# Nanobody recognition of a DUF370 protein

The target is a DUF370 domain-containing protein from Clostridia. The binding site lies mainly on its β-strands, where hydrophobic side chains and exposed backbone are bordered by lysines.

Target sequence: MYLHIGGEMMVPLDKIVLIIDLECGCFEEATKEFLDLALAEKKAFFVGKKERSRSVIITDDHVLYTPISVDTLTKRTHNCYI

Starting nanobody: QVQLVESGGGVVQPGRSLRLSCAASGFTFDTPFMGWYRQAPGKQRELVASIFTPFDTTNYADSVKGRFTISRDNSKNTMYLQMNSLKPEDTAVYYCAKDRDGVYDRDDLYWGQGTQVTVSS

Backbone model:
């Protein structure tokens, strides 16, 4: 089962830990620190232009920034029946 | 300096096979995105096949599914496209591409110079 994250890219659902809304701006300091570390260690990947990112998907390997909204991503994961 | 060099193109009859190679240098070959694009005369460049390295997932254009196989060999820093059951519609210049420093923006990828594939009777 896969989640489409834009740019014809897909992520296995069983690798997804968390999906974060970047437009909210209200996430924990530990989360911000984690994202900053992932970027510094070259474990961040951006679908499309960085400034257009609306969500970040946390996996066990990379963090994946996407212009697709959390609402849309959540609907897609719901439709996978797992 | 990032360099991508395609090879393996040629002129073949319909139904035959070709294997394209993309030799890479100037970066760690385990980059998140690498792919093959093609551009036929008078058409826009389109994605043919790609590898997303973090999960070793592959993606194919519908027109090539079941006929083309993308793969890579990290020991040789080379990506391949095995093209079977070639059709005249597959005639195009084939380009390999990679993300630019972790960013996948189709207007801002690293590109090779291209290799011509011609399928004609």
């Amino acid at each position: 089962m896969y989640l489409h994250i834009g740019g014809e890219m897909m992520v296995p659902l069983d690798k997804i830990v968390l999906i974060i809304d970047l437009e909210c701006g209200c996430f924990e300091e530990a989360t911000k620190e984690f994202l900053d570390l992932a970027l510094a260690e070259k474990k961040a990947f951006f679908v499309g232009k960085k400034e257009r990112s609306r969500s970040v998907i946390i996996t066990d390997d990379h963090v994946l920034y996407t212009p697709i909204s959390v609402d849309t991503l959540t609907k897609r994961t719901h439709n996978c029946y797992i | 300096q990032v360099q991508l060099v395609e090879s393996g193109g040629g002129v073949v009859q319909p139904g035959r096979s070709l294997r394209l190679s993309c030799a890479a240098s100037g970066f760690t070959f385990d980059t998140p995105f690498m792919g093959w694009y093609r551009q036929a005369p008078g058409k826009q460049r389109e994605l043919v096949a790609s590898i997303f390295t973090p999960f070793d997932t592959t993606n194919y254009a519908d027109s090539v599914k079941g006929r083309f196989t993308i793969s890579r060999d990290n020991s040789k820093n080379t990506m391949y496209l095995q093209m079977n059951s070639l059709k005249p519609e597959d005639t195009a210049v084939y380009y390999c591409a990679k993300d630019r420093d972790g960013v996948y923006d189709r207007d801002d990828l690293y590109w090779g110079q291209g290799t011509q594939v011609t399928v004609s009777s």

All structures and binding outcomes described here are computed predictions, and none is measured experimentally. Residues are numbered sequentially along each chain, without an antibody numbering scheme.

Initially, the binder's CDR1 loop rests on target Met9 and Phe45. CDR2 shares these residues and extends toward target Val11, Pro12 and His62, while CDR3 forms backbone hydrogen bonds with target Phe46 and Gly48. Each design mutates the parent sequence, meaning the best binder so far, and is compared with it.

## CDR1 and CDR2 around target Met9 and Phe45

The binder bearing Phe29Asp, Thr31Ile and Phe33Val is predicted to outperform the parent sequence. Of these CDR1 positions, only 33 steadily touches the target, and its smaller valine keeps target Phe45 while giving up Met9. Elsewhere, binder Thr57 gains a hydrogen bond to the target Met10 backbone, binder Asp107 gains a salt bridge with target Lys49, and binder Asn59 trades its hydrogen bond with target Glu8 for packing. Less bulk may let the loops settle differently, although no mutation is isolated. All three are carried forward.

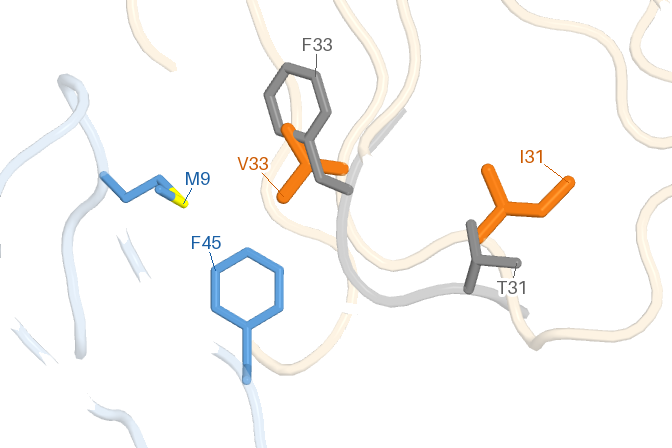
Phe33Val and Thr31Ile with target Met9 and Phe45; in close-ups, old side chains are gray, new ones orange and target residues blue. These views use one predicted model apiece and draw its polar contacts as dashes; the description keeps to bonds found in a majority of the models.

Against the parent sequence, Ser50Phe, Phe52Thr and Gly102Ala give far weaker predicted binding, and the binder cannot be placed reliably. In the parent, Phe52 lies against target Met9, Phe45 and Leu64, a hydrophobic patch that threonine would probably cover poorly. Added bulk near target Glu8, or beside the backbone bond to target Phe46, could also contribute.

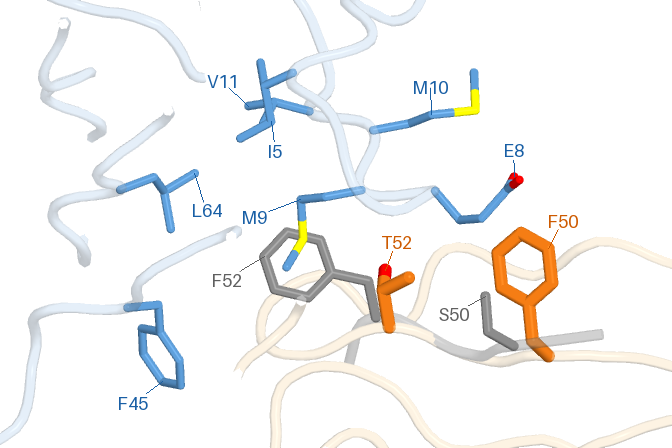
Phe52Thr and Ser50Phe with target Glu8, Met9, Phe45 and Leu64.

For Asp30Ser, Pro32Phe and Arg106Pro, the predicted effect on binding is favorable. Binder Pro32 reaches only target Phe45, whereas phenylalanine spreads across Lys43, Ala44, Phe45 and His62. Binder Val33 also gains target Met9, and binder Phe52 gains target Ile5, although some packing is lost elsewhere. The larger ring is a plausible contributor, since the new serine only grazes target Lys42 and position 106 has no stable contact. All three mutations enter the parent sequence.

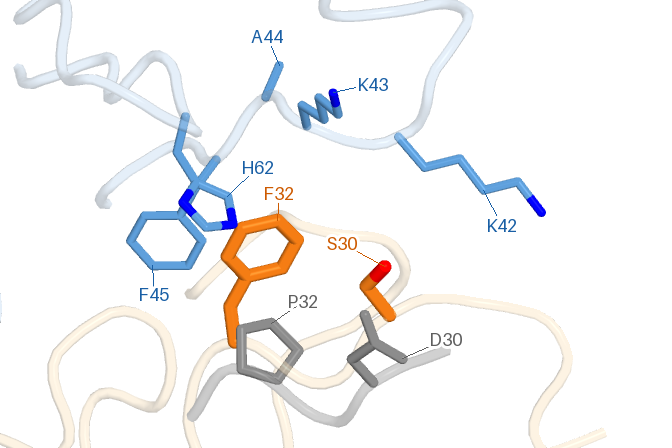
Pro32Phe and Asp30Ser with target Lys42, Lys43, Ala44, Phe45 and His62.

On this prediction, Phe52Ile would make binding far weaker. The phenylalanine contacts target Ile5, Met9, Phe45 and Leu64, but isoleucine merely brushes Met9, Met10 and Phe45. The binder shifts, and its Phe32 loses much of its packing. Hydrophobicity alone appears insufficient here, with the ring's reach and flat shape probably helping to seat the binder.

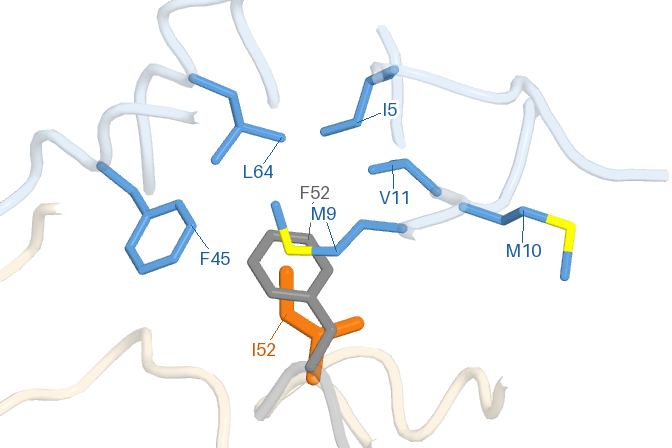
Phe52Ile with target Ile5, Met9, Met10, Phe45 and Leu64.

Together, Ile31Thr, Phe32Pro and Pro106Arg push predicted binding sharply downward. Binder position 32 retreats to target Phe45 alone, and binder Phe52 loses target Ile5. Positions 31 and 106 have no stable contact before or after, so the missing ring is the most visible explanation, though effects on loop shape remain possible.

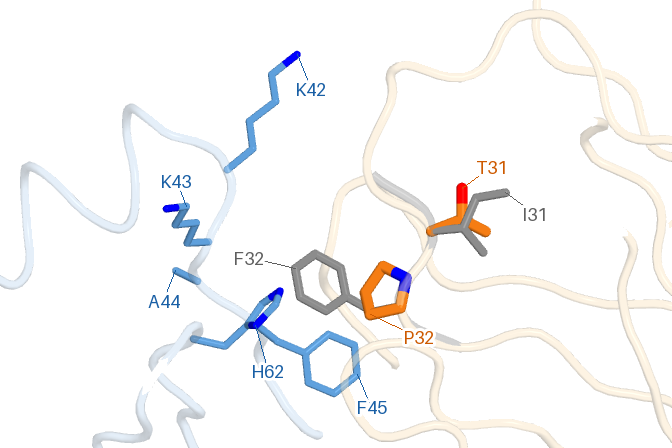
Phe32Pro and Ile31Thr with target Lys43, Ala44, Phe45 and His62.

The binder bearing Phe52Val, Pro54Ser and Tyr104Leu falls far below the parent sequence in the prediction, with no dependable bound arrangement. It removes two aromatic rings from target Met9 and Phe45 and a proline from target His62. The result is consistent with a need for Phe52, but the three effects cannot be separated.

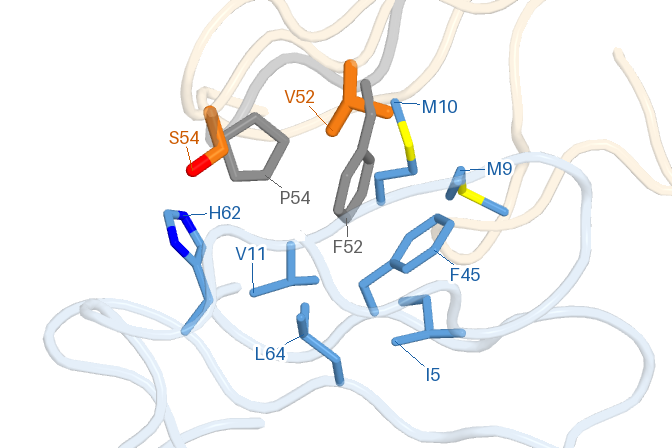
Phe52Val and Pro54Ser, laid onto the parent's pose, with target Met9, Phe45, His62 and Leu64.

Compared with the parent sequence, Thr28Val, Val33Ser and Pro54Asn give weaker modelled binding. Binder Asn54 hydrogen-bonds to target His62, but Ser33 scarcely reaches target Met9 and Phe45, and position 28 still has no stable contact. Within CDR1, Ile31 gains packing as Phe32 loses it. The new polar bond may not repay the loss of nonpolar contact.

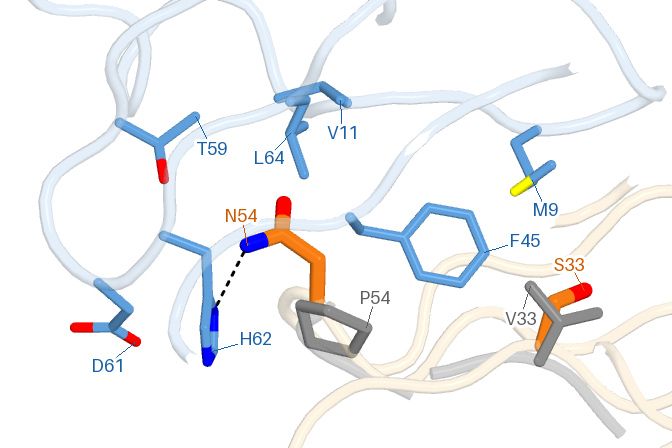
Pro54Asn and Val33Ser with target Met9, Phe45 and His62.

## The strand at target Phe46 and the surrounding surface

For Val33Tyr, Gly102Tyr and Pro106Ser, the computed verdict is strongly unfavorable. Binder Tyr102 keeps the backbone bond to target Phe46 and adds contact with Lys42. However, binder Tyr33 lacks the valine's contact with target Phe45, and binder Phe32 leaves target Lys43 and Ala44. Two added rings may be difficult to accommodate, and removing the proline may loosen CDR3.

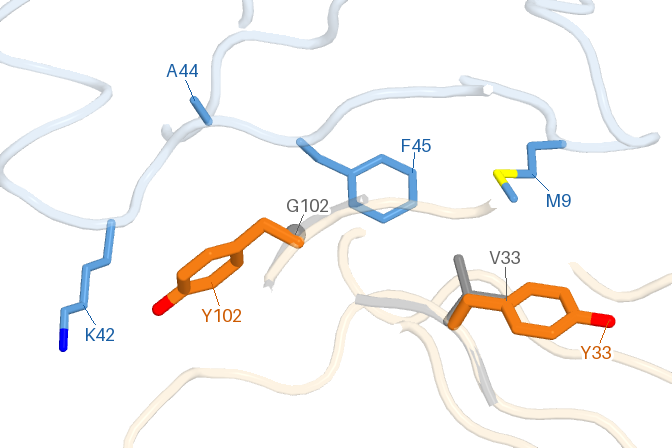
Gly102Tyr and Val33Tyr with target Met9, Lys42, Ala44 and Phe45.

As modelled, Val103Ser would make binding weaker. This CDR3 valine rests against target Phe46 and Lys50, whereas serine instead hydrogen-bonds to the target Gly48 backbone. An aromatic ring and a lysine's hydrocarbon stem both suit a nonpolar neighbor, and the new bond, which competes with water, probably offers less.

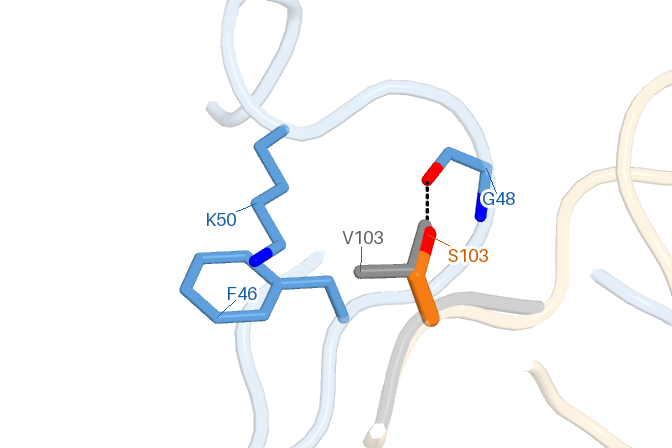
Val103Ser with target Phe46, Gly48 and Lys50.

In combination, Phe32Ile, Pro54His and Phe55Glu drive predicted binding far downward, leaving no credible docked structure. In the parent, positions 32 and 54 both touch target His62, while Phe55 covers target Val11, Pro12, Lys15 and Thr59. Placing a charge on that partly nonpolar surface may be costly, but the other two mutations could matter as much.

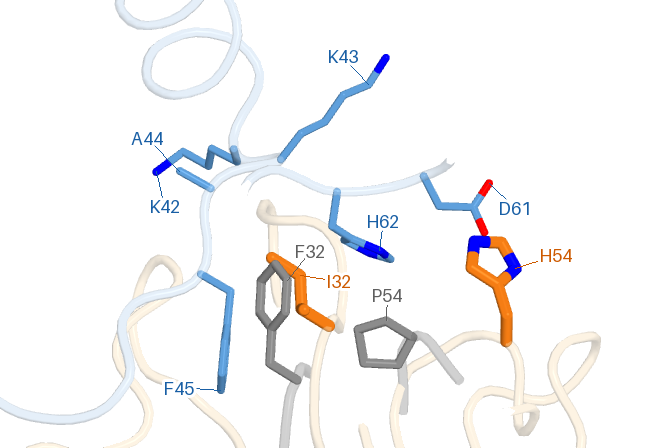
Phe32Ile and Pro54His with target Lys43, Ala44, Phe45 and His62.

The binder bearing Val33Tyr alone is predicted to perform about like the parent sequence, which keeps its valine. Tyrosine only skims target Met9 and loses Phe45, and the salt bridge from binder Asp107 to target Lys49 disappears. These losses do not explain the neutral outcome. It does suggest that the earlier setback involving Val33Tyr depends on its accompanying mutations.

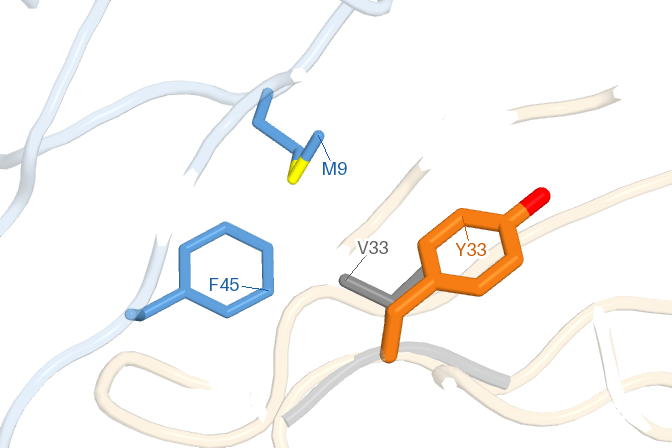
Val33Tyr with target Met9 and Phe45.

Relative to the parent sequence, Ile31Thr, Phe32Pro and Gly102Tyr give much weaker computed binding. Binder Tyr102 reaches target Lys42 and Phe45, but binder Val33 and Phe52 both lose that phenylalanine, and position 32 again covers less surface. Ile31Thr and Phe32Pro also occur in an earlier large decline, so the tyrosine cannot be singled out.

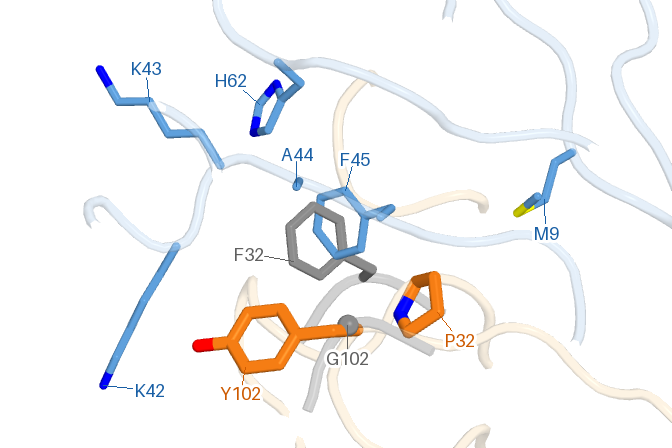
Phe32Pro and Gly102Tyr with target Met9, Lys42, Phe45 and His62.

For Gly102Leu alone, the predicted effect is favorable, and the mutation is carried forward. Leucine preserves the backbone bond to target Phe46 while lying against Lys42 and Phe45, apparently filling space that glycine leaves empty. CDR1 rearranges as well: binder Phe32 leaves target Lys43, Ala44 and Phe45, binder Ile31 settles on target Phe45 and His62, and binder Ser30 hydrogen-bonds to that histidine. A single mutation can thus change which residues another loop uses.

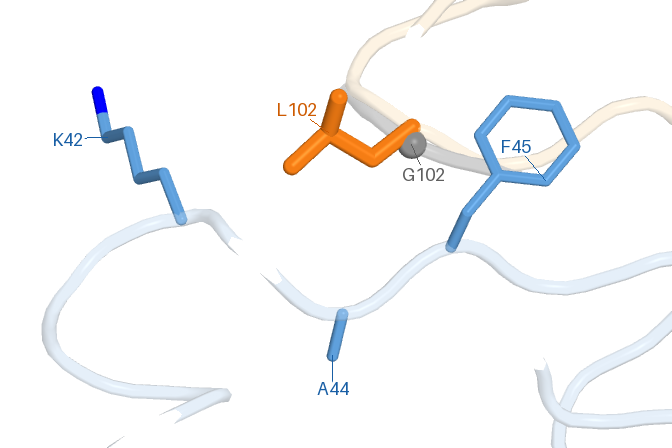
Gly102Leu with target Lys42, Ala44 and Phe45.

Taken together, Val33Leu, Leu102Phe and Tyr104Met push expected binding steeply downward. Both mutated CDR3 positions keep their packing partners and backbone bonds. Binder position 33 loses target Phe45 and binder Asp107 loses its salt bridge, but similar losses are tolerated with Val33Tyr. The contacts therefore leave the size of this decline unexplained.

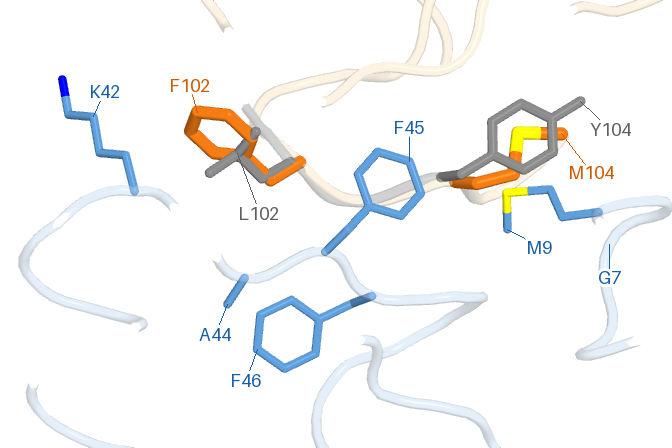
Tyr104Met and Leu102Phe with target Met9, Lys42, Phe45 and Phe46.

## CDR2 at target Val11, Pro12 and Lys15

The binder bearing Phe55Tyr, Asp99Ile and Leu102Thr is predicted to underperform the parent sequence by a wide margin. Binder Tyr55 gains a hydrogen bond to target Thr59 but lacks the current parent's contact with target Leu64, and position 99 stays on target Phe45. Binder Thr102 exchanges the leucine's packing for a hydrogen bond to the target Ala44 backbone, while the CDR1 rearrangement largely reverses. Added hydrogen bonds again seem not to compensate for lost packing.

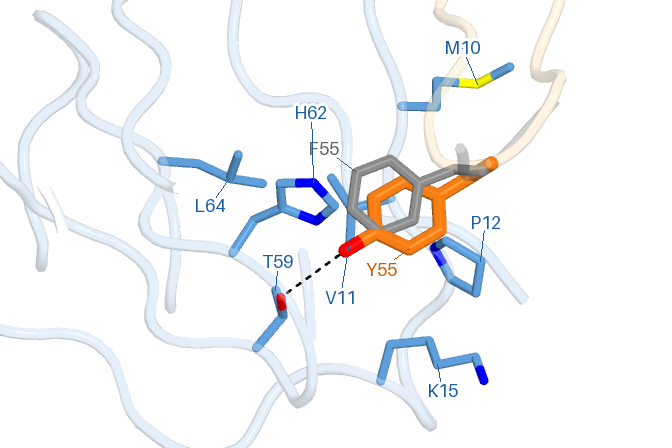
Phe55Tyr with target Val11, Pro12, Lys15, Thr59 and Leu64.

Set against the parent sequence, Phe55Met, Asp99Leu and Asp105Trp give far weaker predicted binding, and no well-defined complex emerges. Tryptophan cannot reproduce the salt bridge between binder Asp105 and target Lys49, and flexible methionine may cover target Val11 and Pro12 less well than a ring. Neither effect is separable from the change beside target Phe45 at binder position 99.

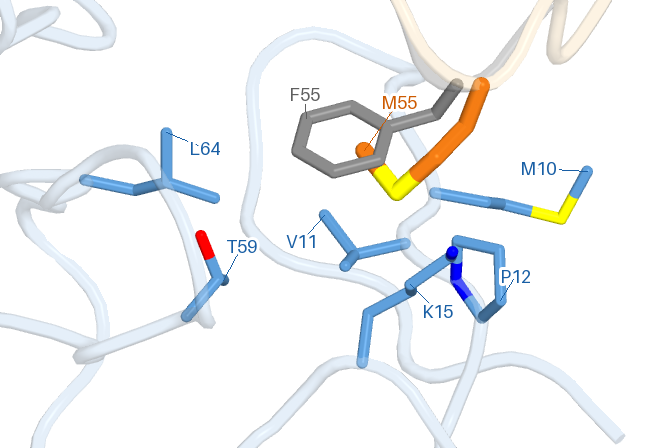
Phe55Met, laid onto the parent's pose, with target Val11, Pro12, Lys15 and Leu64.

On its own, Phe55Asp moves predicted binding downward. Aspartate forms a salt bridge with target Lys15, but gives up the ring's packing against Val11, Pro12 and Leu64 and sits near the like charge of target Asp61. Lost hydrophobic contact and repulsion probably outweigh the new ion pair.

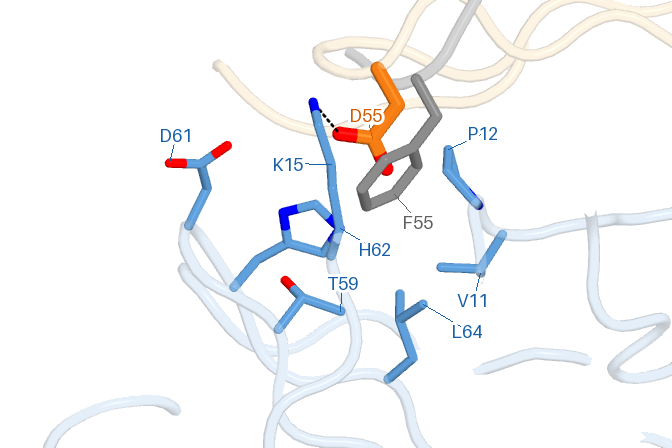
Phe55Asp with target Val11, Pro12, Lys15, Asp61 and Leu64.

## The interface as a whole

The best design combines Phe29Asp, Asp30Ser, Thr31Ile, Pro32Phe, Phe33Val, Gly102Leu and Arg106Pro, and is predicted to bind far better than the starting nanobody.

Final sequence: QVQLVESGGGVVQPGRSLRLSCAASGFTDSIFVMGWYRQAPGKQRELVASIFTPFDTTNYADSVKGRFTISRDNSKNTMYLQMNSLKPEDTAVYYCAKDRDLVYDPDDLYWGQGTQVTVSS

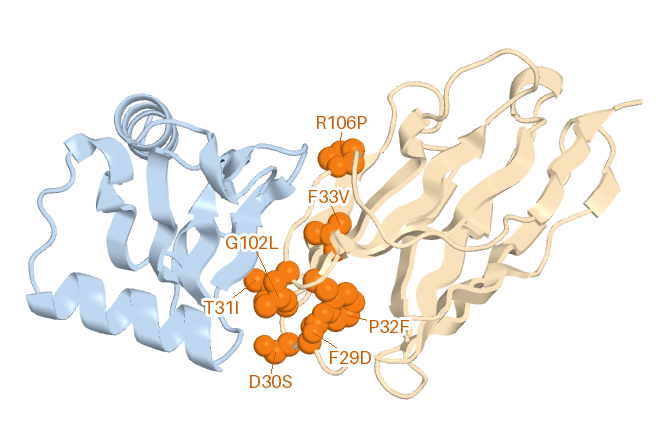
The final complex, with the target pale blue, the binder pale orange and side chains that differ from the start as orange spheres.

The predictions favor a binder that covers the hydrophobic surface around target Met9 and Phe45 while pairing its CDR3 backbone with target Phe46 and Gly48. Single mutations give the clearest preferences in the binder: phenylalanine at 52 and 55, leucine over glycine at 102, and valine over serine at 103. Support for binder Ser30, Ile31, Phe32, Pro54 and Tyr104, and for Asp105 facing target Lys49, rests on contacts and grouped mutations and is less certain. Binder position 33 accepts either valine or tyrosine in the background where they are compared.

The predictions disfavor shrinking binder Phe52, placing an acidic residue at 55, and returning positions 31 and 32 together to threonine and proline. Across this site, they favor keeping well-fitted nonpolar side chains over exchanging them for an isolated hydrogen bond or salt bridge.